Substitutions in a minibinder against adenine phosphoribosyltransferase

The target is adenine phosphoribosyltransferase: MAKTYTLNVAGLTRELTICKVNDHMDIAAFIMLGDAELTVAAAAELLKKCPDFDILLTAEAKGIPLAHEMSRQSGKPYVCARKGVKLYMPDPVVVEDQSITTAGKQKLVIDRKELDKMSGKRVLVVDDVISTGGSLKALDELAEQTQCTIVGQAAVLAEGDAAQRKDIIFLEPLPLFLH

The starting binder is a 74-residue helical protein: MRFYYYYYQIYYLRYRLKERGEEGDEEYIRRLDALADRMYNLADDYYNGDRDDADIEAEFDDIVREFEEIEARQ

In silico complex, binder last:
Amino acid sequence: MAKTYTLNVAGLTRELTICKVNDHMDIAAFIMLGDAELTVAAAAELLKKCPDFDILLTAEAKGIPLAHEMSRQSGKPYVCARKGVKLYMPDPVVVEDQSITTAGKQKLVIDRKELDKMSGKRVLVVDDVISTGGSLKALDELAEQTQCTIVGQAAVLAEGDAAQRKDIIFLEPLPLFLH
Amino acid sequence: MRFYYYYYQIYYLRYRLKERGEEGDEEYIRRLDALADRMYNLADDYYNGDRDDADIEAEFDDIVREFEEIEARQ
């Protein structure tokens, strides 16, 4: 059983711990939180691949460092969706998703002033890893609460069969080890 | 760790159904996608400390129950 997977991304090399999930599947654990060097390099490479945009959209928490660094490098603002209403949101817009999950228990929240920053804008949606795509669908539904154009959906890695999608932007596949 | 364990169990069944490509599996795949999303977000809620532990445990049990129902029909 292999103990690490060597990931080459954005000109950097990282060793990912391989974790057994069951008798048929192992995964490579990707952790970008705390990795400023990778975050900076990945942001630069994603900006080269992404279409022109005016503003970034991400959700807390793991997407924030990437979105922030892409914002810093490009000079474009970003907005962040939250998982719940916060005290400082005088006019929260809530997407409780009947179109994202059958249970309806997942939600994204953004204050209207932040949502309105996307009105009339070209929006780039960002996350660290795309797997089943549910997180991206939730962000798309939130953006649809205002008049904007989603010009792309970007991540550092695409896990499993997400790497075969032609409608997302990513730097490298993240394999699943199936047996 | 149990949240991600089940997330990837759900993903594995989803993968098997997509590879099998049988007519009628589309609804199971949609339900598995939703369960994976719920489990992923539940893990995030747990590690961020944003929800009551009893509420998290109840939702975890609900997700596992539905997953096991789908799994049993395969």

The binder's first helix lies across a largely nonpolar target patch of V21, M25, I27, L176 and L178, bordered by polar N22 and H24 and acidic E159 and D161. Its second helix faces the target's T132, G134 and Q106 and the positively charged K62 and K83. All structures and effects here come from comparing computed models, and none is measured. Each round alters the running best, initially the starting binder, and is judged against it.

Round 1. The binder receives Q9E, A34Q and A58E. Q9, in the first helix, hydrogen bonds to target N22, while neither alanine has a lasting contact. Computed binding goes up, and all three are carried forward. E9 keeps N22 and adds a hydrogen bond to target H24, and binder Y5 gains a backbone bond to N22. A carboxylate can accept bonds from both target side chains, making E9 a plausible source of the gain, though it is not tested alone.

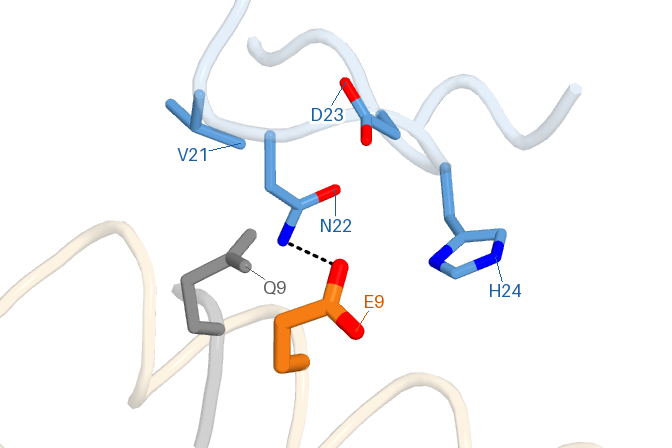
Q9E beside target N22 and H24, with the old side chain gray, the new one orange and target residues blue. Dashes in these pictures mark polar contacts in a single prediction; some don't hold up in repeat predictions, and the text doesn't count them.

Round 2. Y8V and K18N change the first helix. Y8 rests against target V21, M25, I27 and L176 and hydrogen bonds to E159, while K18 forms a salt bridge with target D161. The pair is predicted to be severely damaging and is dropped. No reliable bound arrangement emerges. Valine probably cannot fill the ring's space, and asparagine gives up a favorable charge.

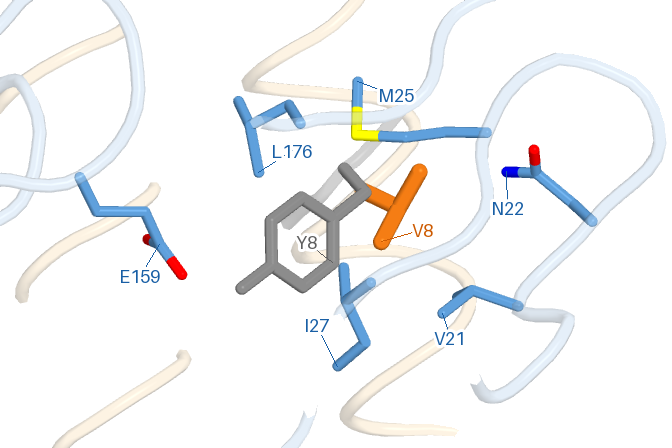
Y8V among target V21, M25, I27, E159 and L176.

Round 3. Y11E comes with Q34A. Y11, in the first helix, touches target M25 and L176 and hydrogen bonds to the D161 backbone; Q34 has no regular partner. The pair is predicted to be tolerated, with no real change, and is not adopted. E11 bonds to target T132 but brings negative charge near D161, whose backbone now bonds to binder Y15. Gains and losses may cancel.

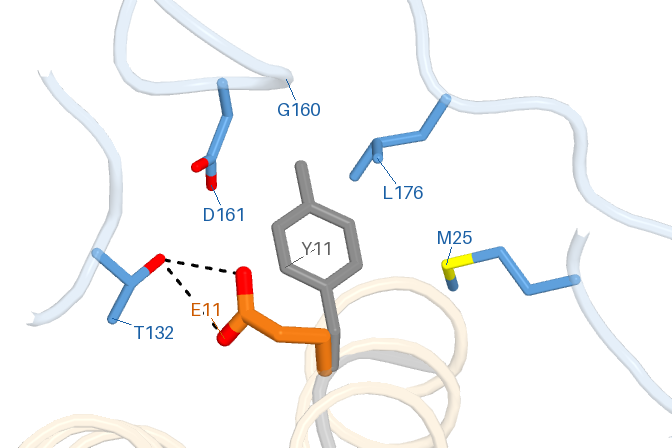
Y11E near target M25, T132, D161 and L176.

Round 4. D33E and L42A alter the second helix, where D33 grazes target T132 and L42 makes no sustained target contact. The calculation favors the pair, and both are kept. Their own contacts hardly change and do not explain the result. Elsewhere, binder Y40 and N41 gain hydrogen bonds to target K62 and K83, perhaps through a small adjustment of the helix.

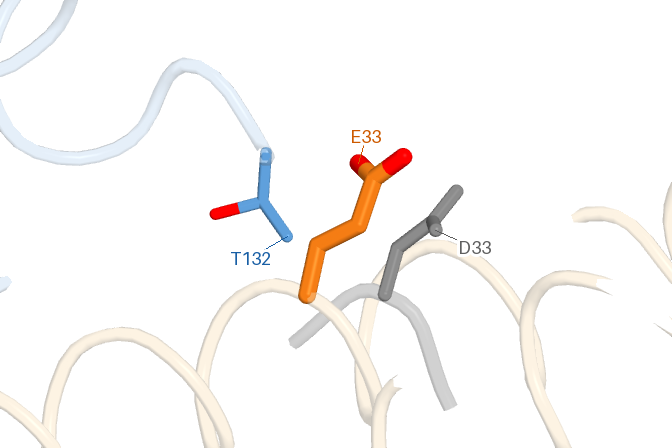
D33E next to target T132.

Round 5. E9R and Y40F replace the glutamate bonded to target N22 and H24 and the tyrosine bonded to target K62. Computed binding goes down sharply, and both are discarded. The model cannot place this binder with confidence. Arginine is a hydrogen bond donor where glutamate was an acceptor, and phenylalanine lacks the hydroxyl, so two polar attachments may fail together.

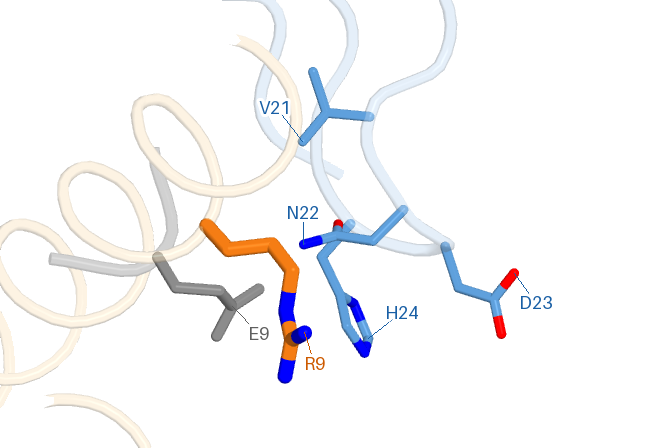
E9R beside target N22 and H24.

Round 6. Y7R and Y11I replace two first-helix rings. Y7 hydrogen bonds to target S131; Y11 touches target M25, T132 and L176 and bonds to D161. The pair is predicted to strengthen binding and joins the running best. R7 preserves the S131 bond, I11 leans on T132, and binder Y15 gains contacts with D161 and L176. Arginine may suit the nearby acidic E159, while the smaller isoleucine may leave room for Y15.

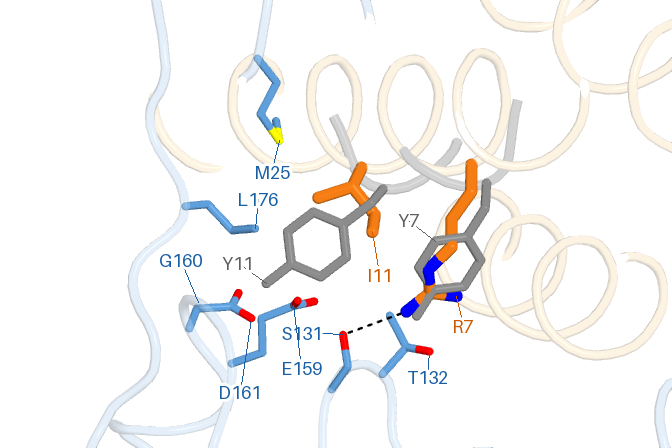
Y7R and Y11I near target S131, T132, E159 and D161.

Round 7. Y4A and D45K involve peripheral residues: Y4 brushes target V21, and D45, in the second helix, brushes target K83 and Q106. The calculation disfavors the pair, so neither is kept. K45 reaches target A103 and the K105 backbone, but the binder shifts. Its Y8 loses the bond to target E159, and its D37 loses target T132 and G134. The new contacts apparently do not repay those losses.

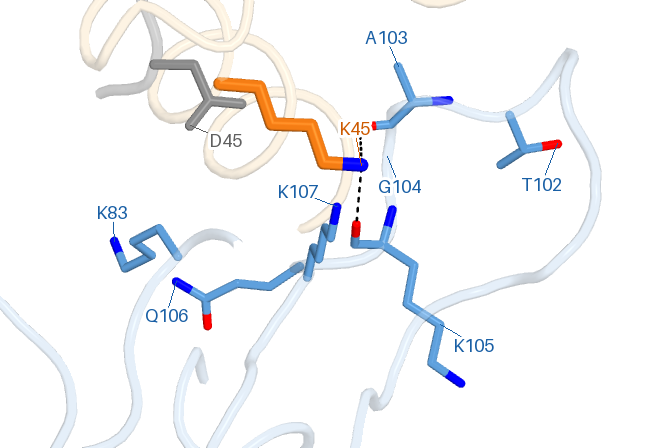
D45K near target K83, A103, K105 and Q106.

Round 8. Y5K is combined with D50Y. Y5 lies against target N22 and bonds to it through its backbone, while D50, in a loop, only skims target K83. Computed binding goes down, and the variant is set aside. Y50 settles against target E60 and K83, but K5 scarcely reaches N22, and binder E9 loses both hydrogen bonds. The ring at position 5 may help hold this end of the helix in place.

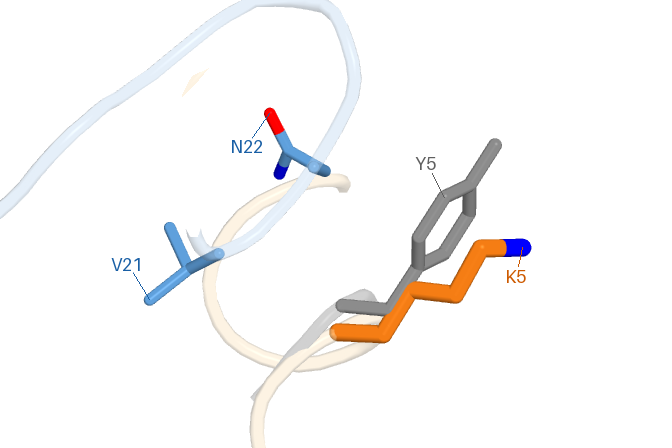
Y5K beside target V21 and N22.

Round 9. D50Y returns, now with Y15L. D50 has only its faint contact with target K83, while Y15, in the first helix, touches target D161, L176 and L178 and bonds to the D161 backbone. This combination is predicted to be advantageous, and both are retained. L15 keeps only contact with D161, and Y50 lies along K83, whose long side chain offers a surface for a ring. The contrast with round 8 points toward Y5K as the liability there.

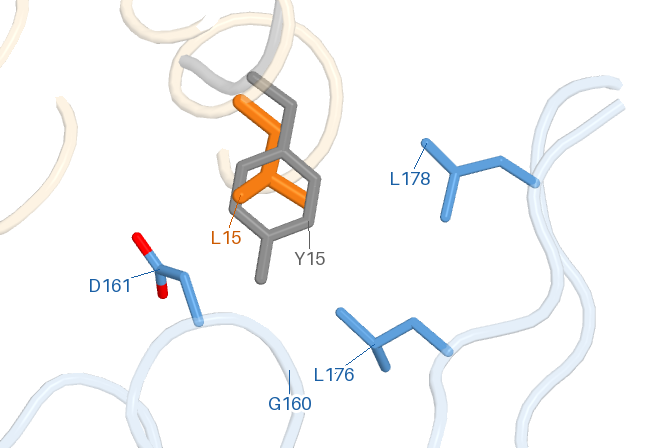
Y15L near target D161, L176 and L178.

Round 10. Y12M, D37Q and E59S alter one residue in each helix. On the target, Y12 contacts H24, M25 and L178, D37 hydrogen bonds to T132 and the G134 backbone, and E59 touches G104. The set is predicted to weaken binding greatly and is rejected. No dependable complex is modelled. Aspartate suits backbone NH groups at the start of a helix, as around G134, so its loss may matter, but so may the loss of the Y12 ring.

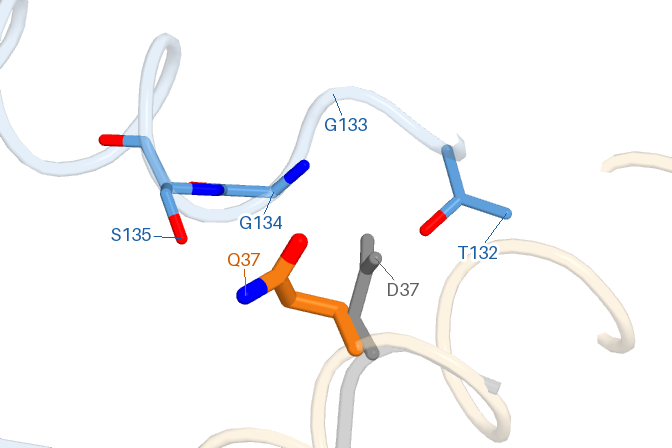
D37Q, overlaid on the earlier design's pose, beside target T132, G133, G134 and S135.

Round 11. The substitutions are Y5A, Y8H and D55N. Y5 sits against target N22, Y8 spans the nonpolar patch and bonds to target E159, and third-helix D55 has no consistent partner. Computed binding falls steeply, and none is carried forward. The binder's placement becomes uncertain. Histidine is shorter and more polar than tyrosine and probably covers the patch poorly, while alanine removes the neighboring ring.

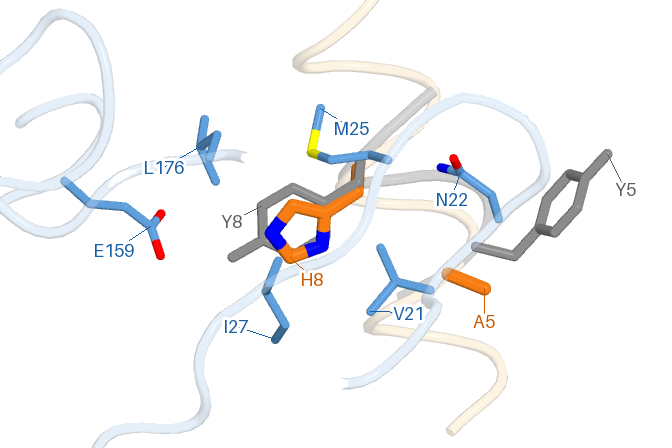
Y5A and Y8H near target V21, N22, M25, I27 and E159.

Round 12. R7H, D44Y and E59Y replace three charged residues. R7 bonds to target S131, D44 forms a salt bridge with target K83, and E59 touches target G104. The calculation strongly disfavors the set, leaving the running best unchanged. Y44 bonds to the target's A61 backbone and Y59 to its D97, but H7 loses regular contact, the salt bridge disappears, and binder Y8 lets go of E159 and L176. The added bonds seem a poor exchange.

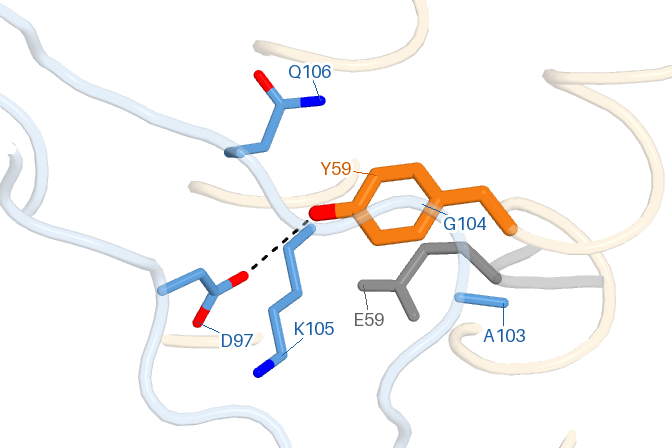
E59Y near target D97, G104 and Q106.

Round 13. Y8N and R51L replace the tyrosine on the nonpolar patch and a loop arginine that lightly touches target A103, G104 and K105. The pair is predicted to be highly damaging and is dropped. Again no trustworthy arrangement is found. Valine, histidine and asparagine at position 8 all accompany this result, suggesting a need for tyrosine's size and reach, although each comes with other substitutions.

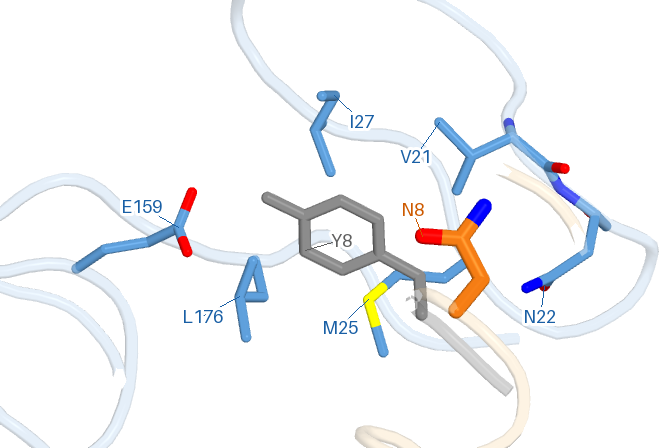
Y8N, overlaid on the earlier design's pose, among target V21, M25, I27, E159 and L176.

Round 14. R7Y and E9Q restore two starting residues, replacing the arginine bonded to target S131 and the glutamate bonded to target N22 and H24. Computed binding goes down by a large margin, so R7 and E9 stay. Y7 only grazes S131 and T132, Q9 touches N22 without bonding, and binder Y8 loses its E159 bond. The two charged residues probably help position the ring between them.

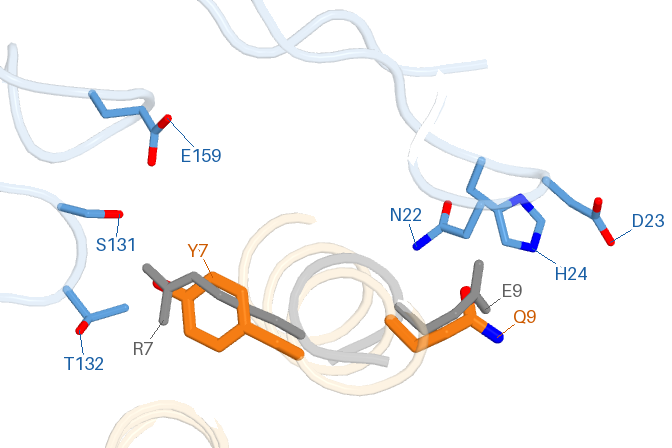
R7Y and E9Q near target N22, H24, S131 and E159.

Round 15. D44E, Y47E, N48F and D52P cluster in the second helix and the following loop. Only D44 has a steady target contact, its salt bridge with K83. The set is predicted to strengthen binding, and all four are adopted. E44 bridges both target K62 and K83, F48 rests against target A61, and binder E59 gains a bond to target Q106. E47 and P52 have no lasting partners. Glutamate's extra reach is an attractive explanation, though F48 may contribute too.

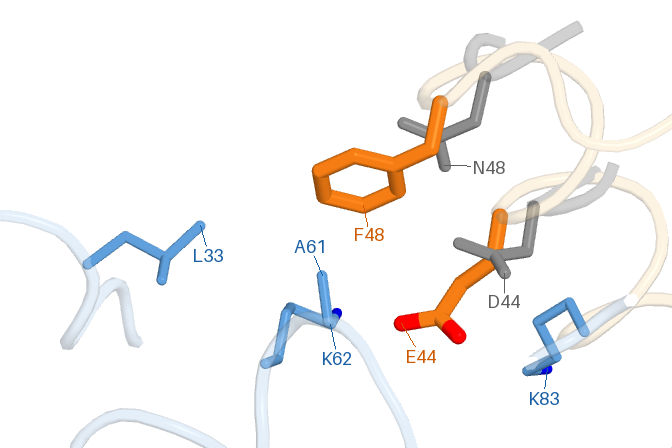
D44E and N48F near target A61, K62 and K83.

Round 16. I11V, L15F, Y40F and E59Q are all fairly conservative. On the target, I11 brushes M25, S131 and L176, L15 touches D161, Y40 bonds to K62, and E59 bonds to Q106. The calculation disfavors the group, and it is not kept. V11 meets M25, F15 touches L178, and Q59 preserves its bond. However, F40 cannot bond to K62, and binder N41 loses its bond to Q106. These missing hydrogen bonds may account for the decline.

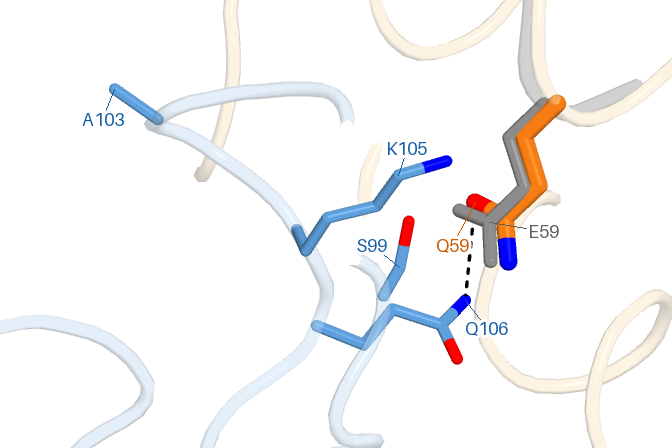
E59Q near target K105 and Q106.

Round 17. E44D, Y50D, P52D and E58A return four positions to their starting residues. E44 bridges target K62 and K83, and Y50 lies against target E60 and K83 and bonds to the A61 backbone. P52 and E58 have no regular partners. Computed binding goes down, and the reversions are discarded. D44 reaches only K83, and D50 trades the ring's contacts for a salt bridge with target K86. Binder D37 also loses its T132 bond. Reach and surface coverage appear to matter here beyond charge alone.

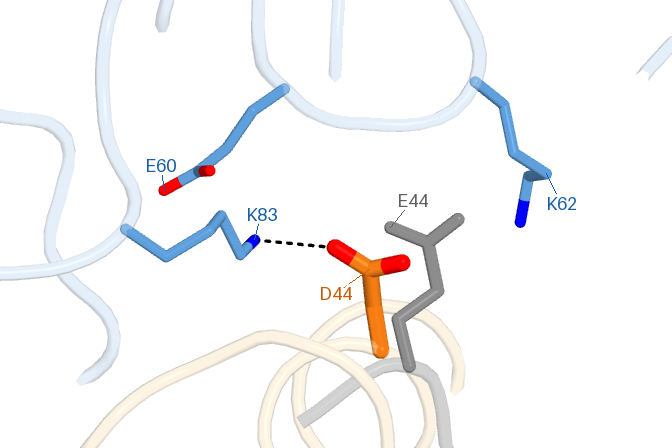
E44D near target E60, K62 and K83.

The overall best is the round 15 design, which carries the substitutions from rounds 1, 4, 6, 9 and 15. It has a confidently modelled interface and is predicted to bind far better than the starting binder.

Its sequence is: MRFYYYRYEIIYLRLRLKERGEEGDEEYIRRLEQLADRMYNAAEDYEFGYRPDADIEEEFDDIVREFEEIEARQ

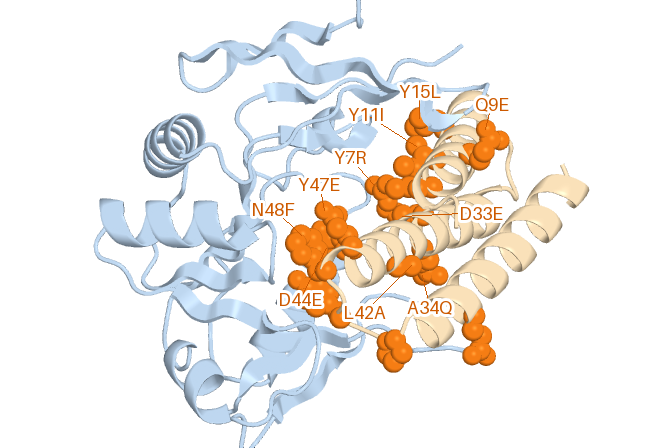
The final complex, with the target pale blue, the binder pale orange and side chains that differ from the start as orange spheres.

Because substitutions come in groups, preferences at single positions remain inferences. On the first helix, the predictions favor large aromatic side chains: Y8 covering the target's nonpolar patch and bonding to E159, Y5 against N22, and Y12 against H24, M25 and L178. Around them, they favor a carboxylate at binder position 9 for target N22 and H24, and positive charges at 7, 14 and 18 for target E159 and D161. Positions 11 and 15 accept aliphatic side chains.

Along the second helix and its loop, the predictions favor aspartate at 37 for target T132 and G134, a tyrosine hydroxyl at 40 for K62, and a glutamate at 44 long enough to reach both K62 and K83. Rings at 48 and 50 cover the target around E60, A61 and K83, while binder N41 and E59 hydrogen bond to Q106. The calculations argue against shrinking the rings at 5, 8 and 12, removing the acceptors at 9 and 40, or adding peripheral contacts at the expense of the bond between binder Y8 and target E159.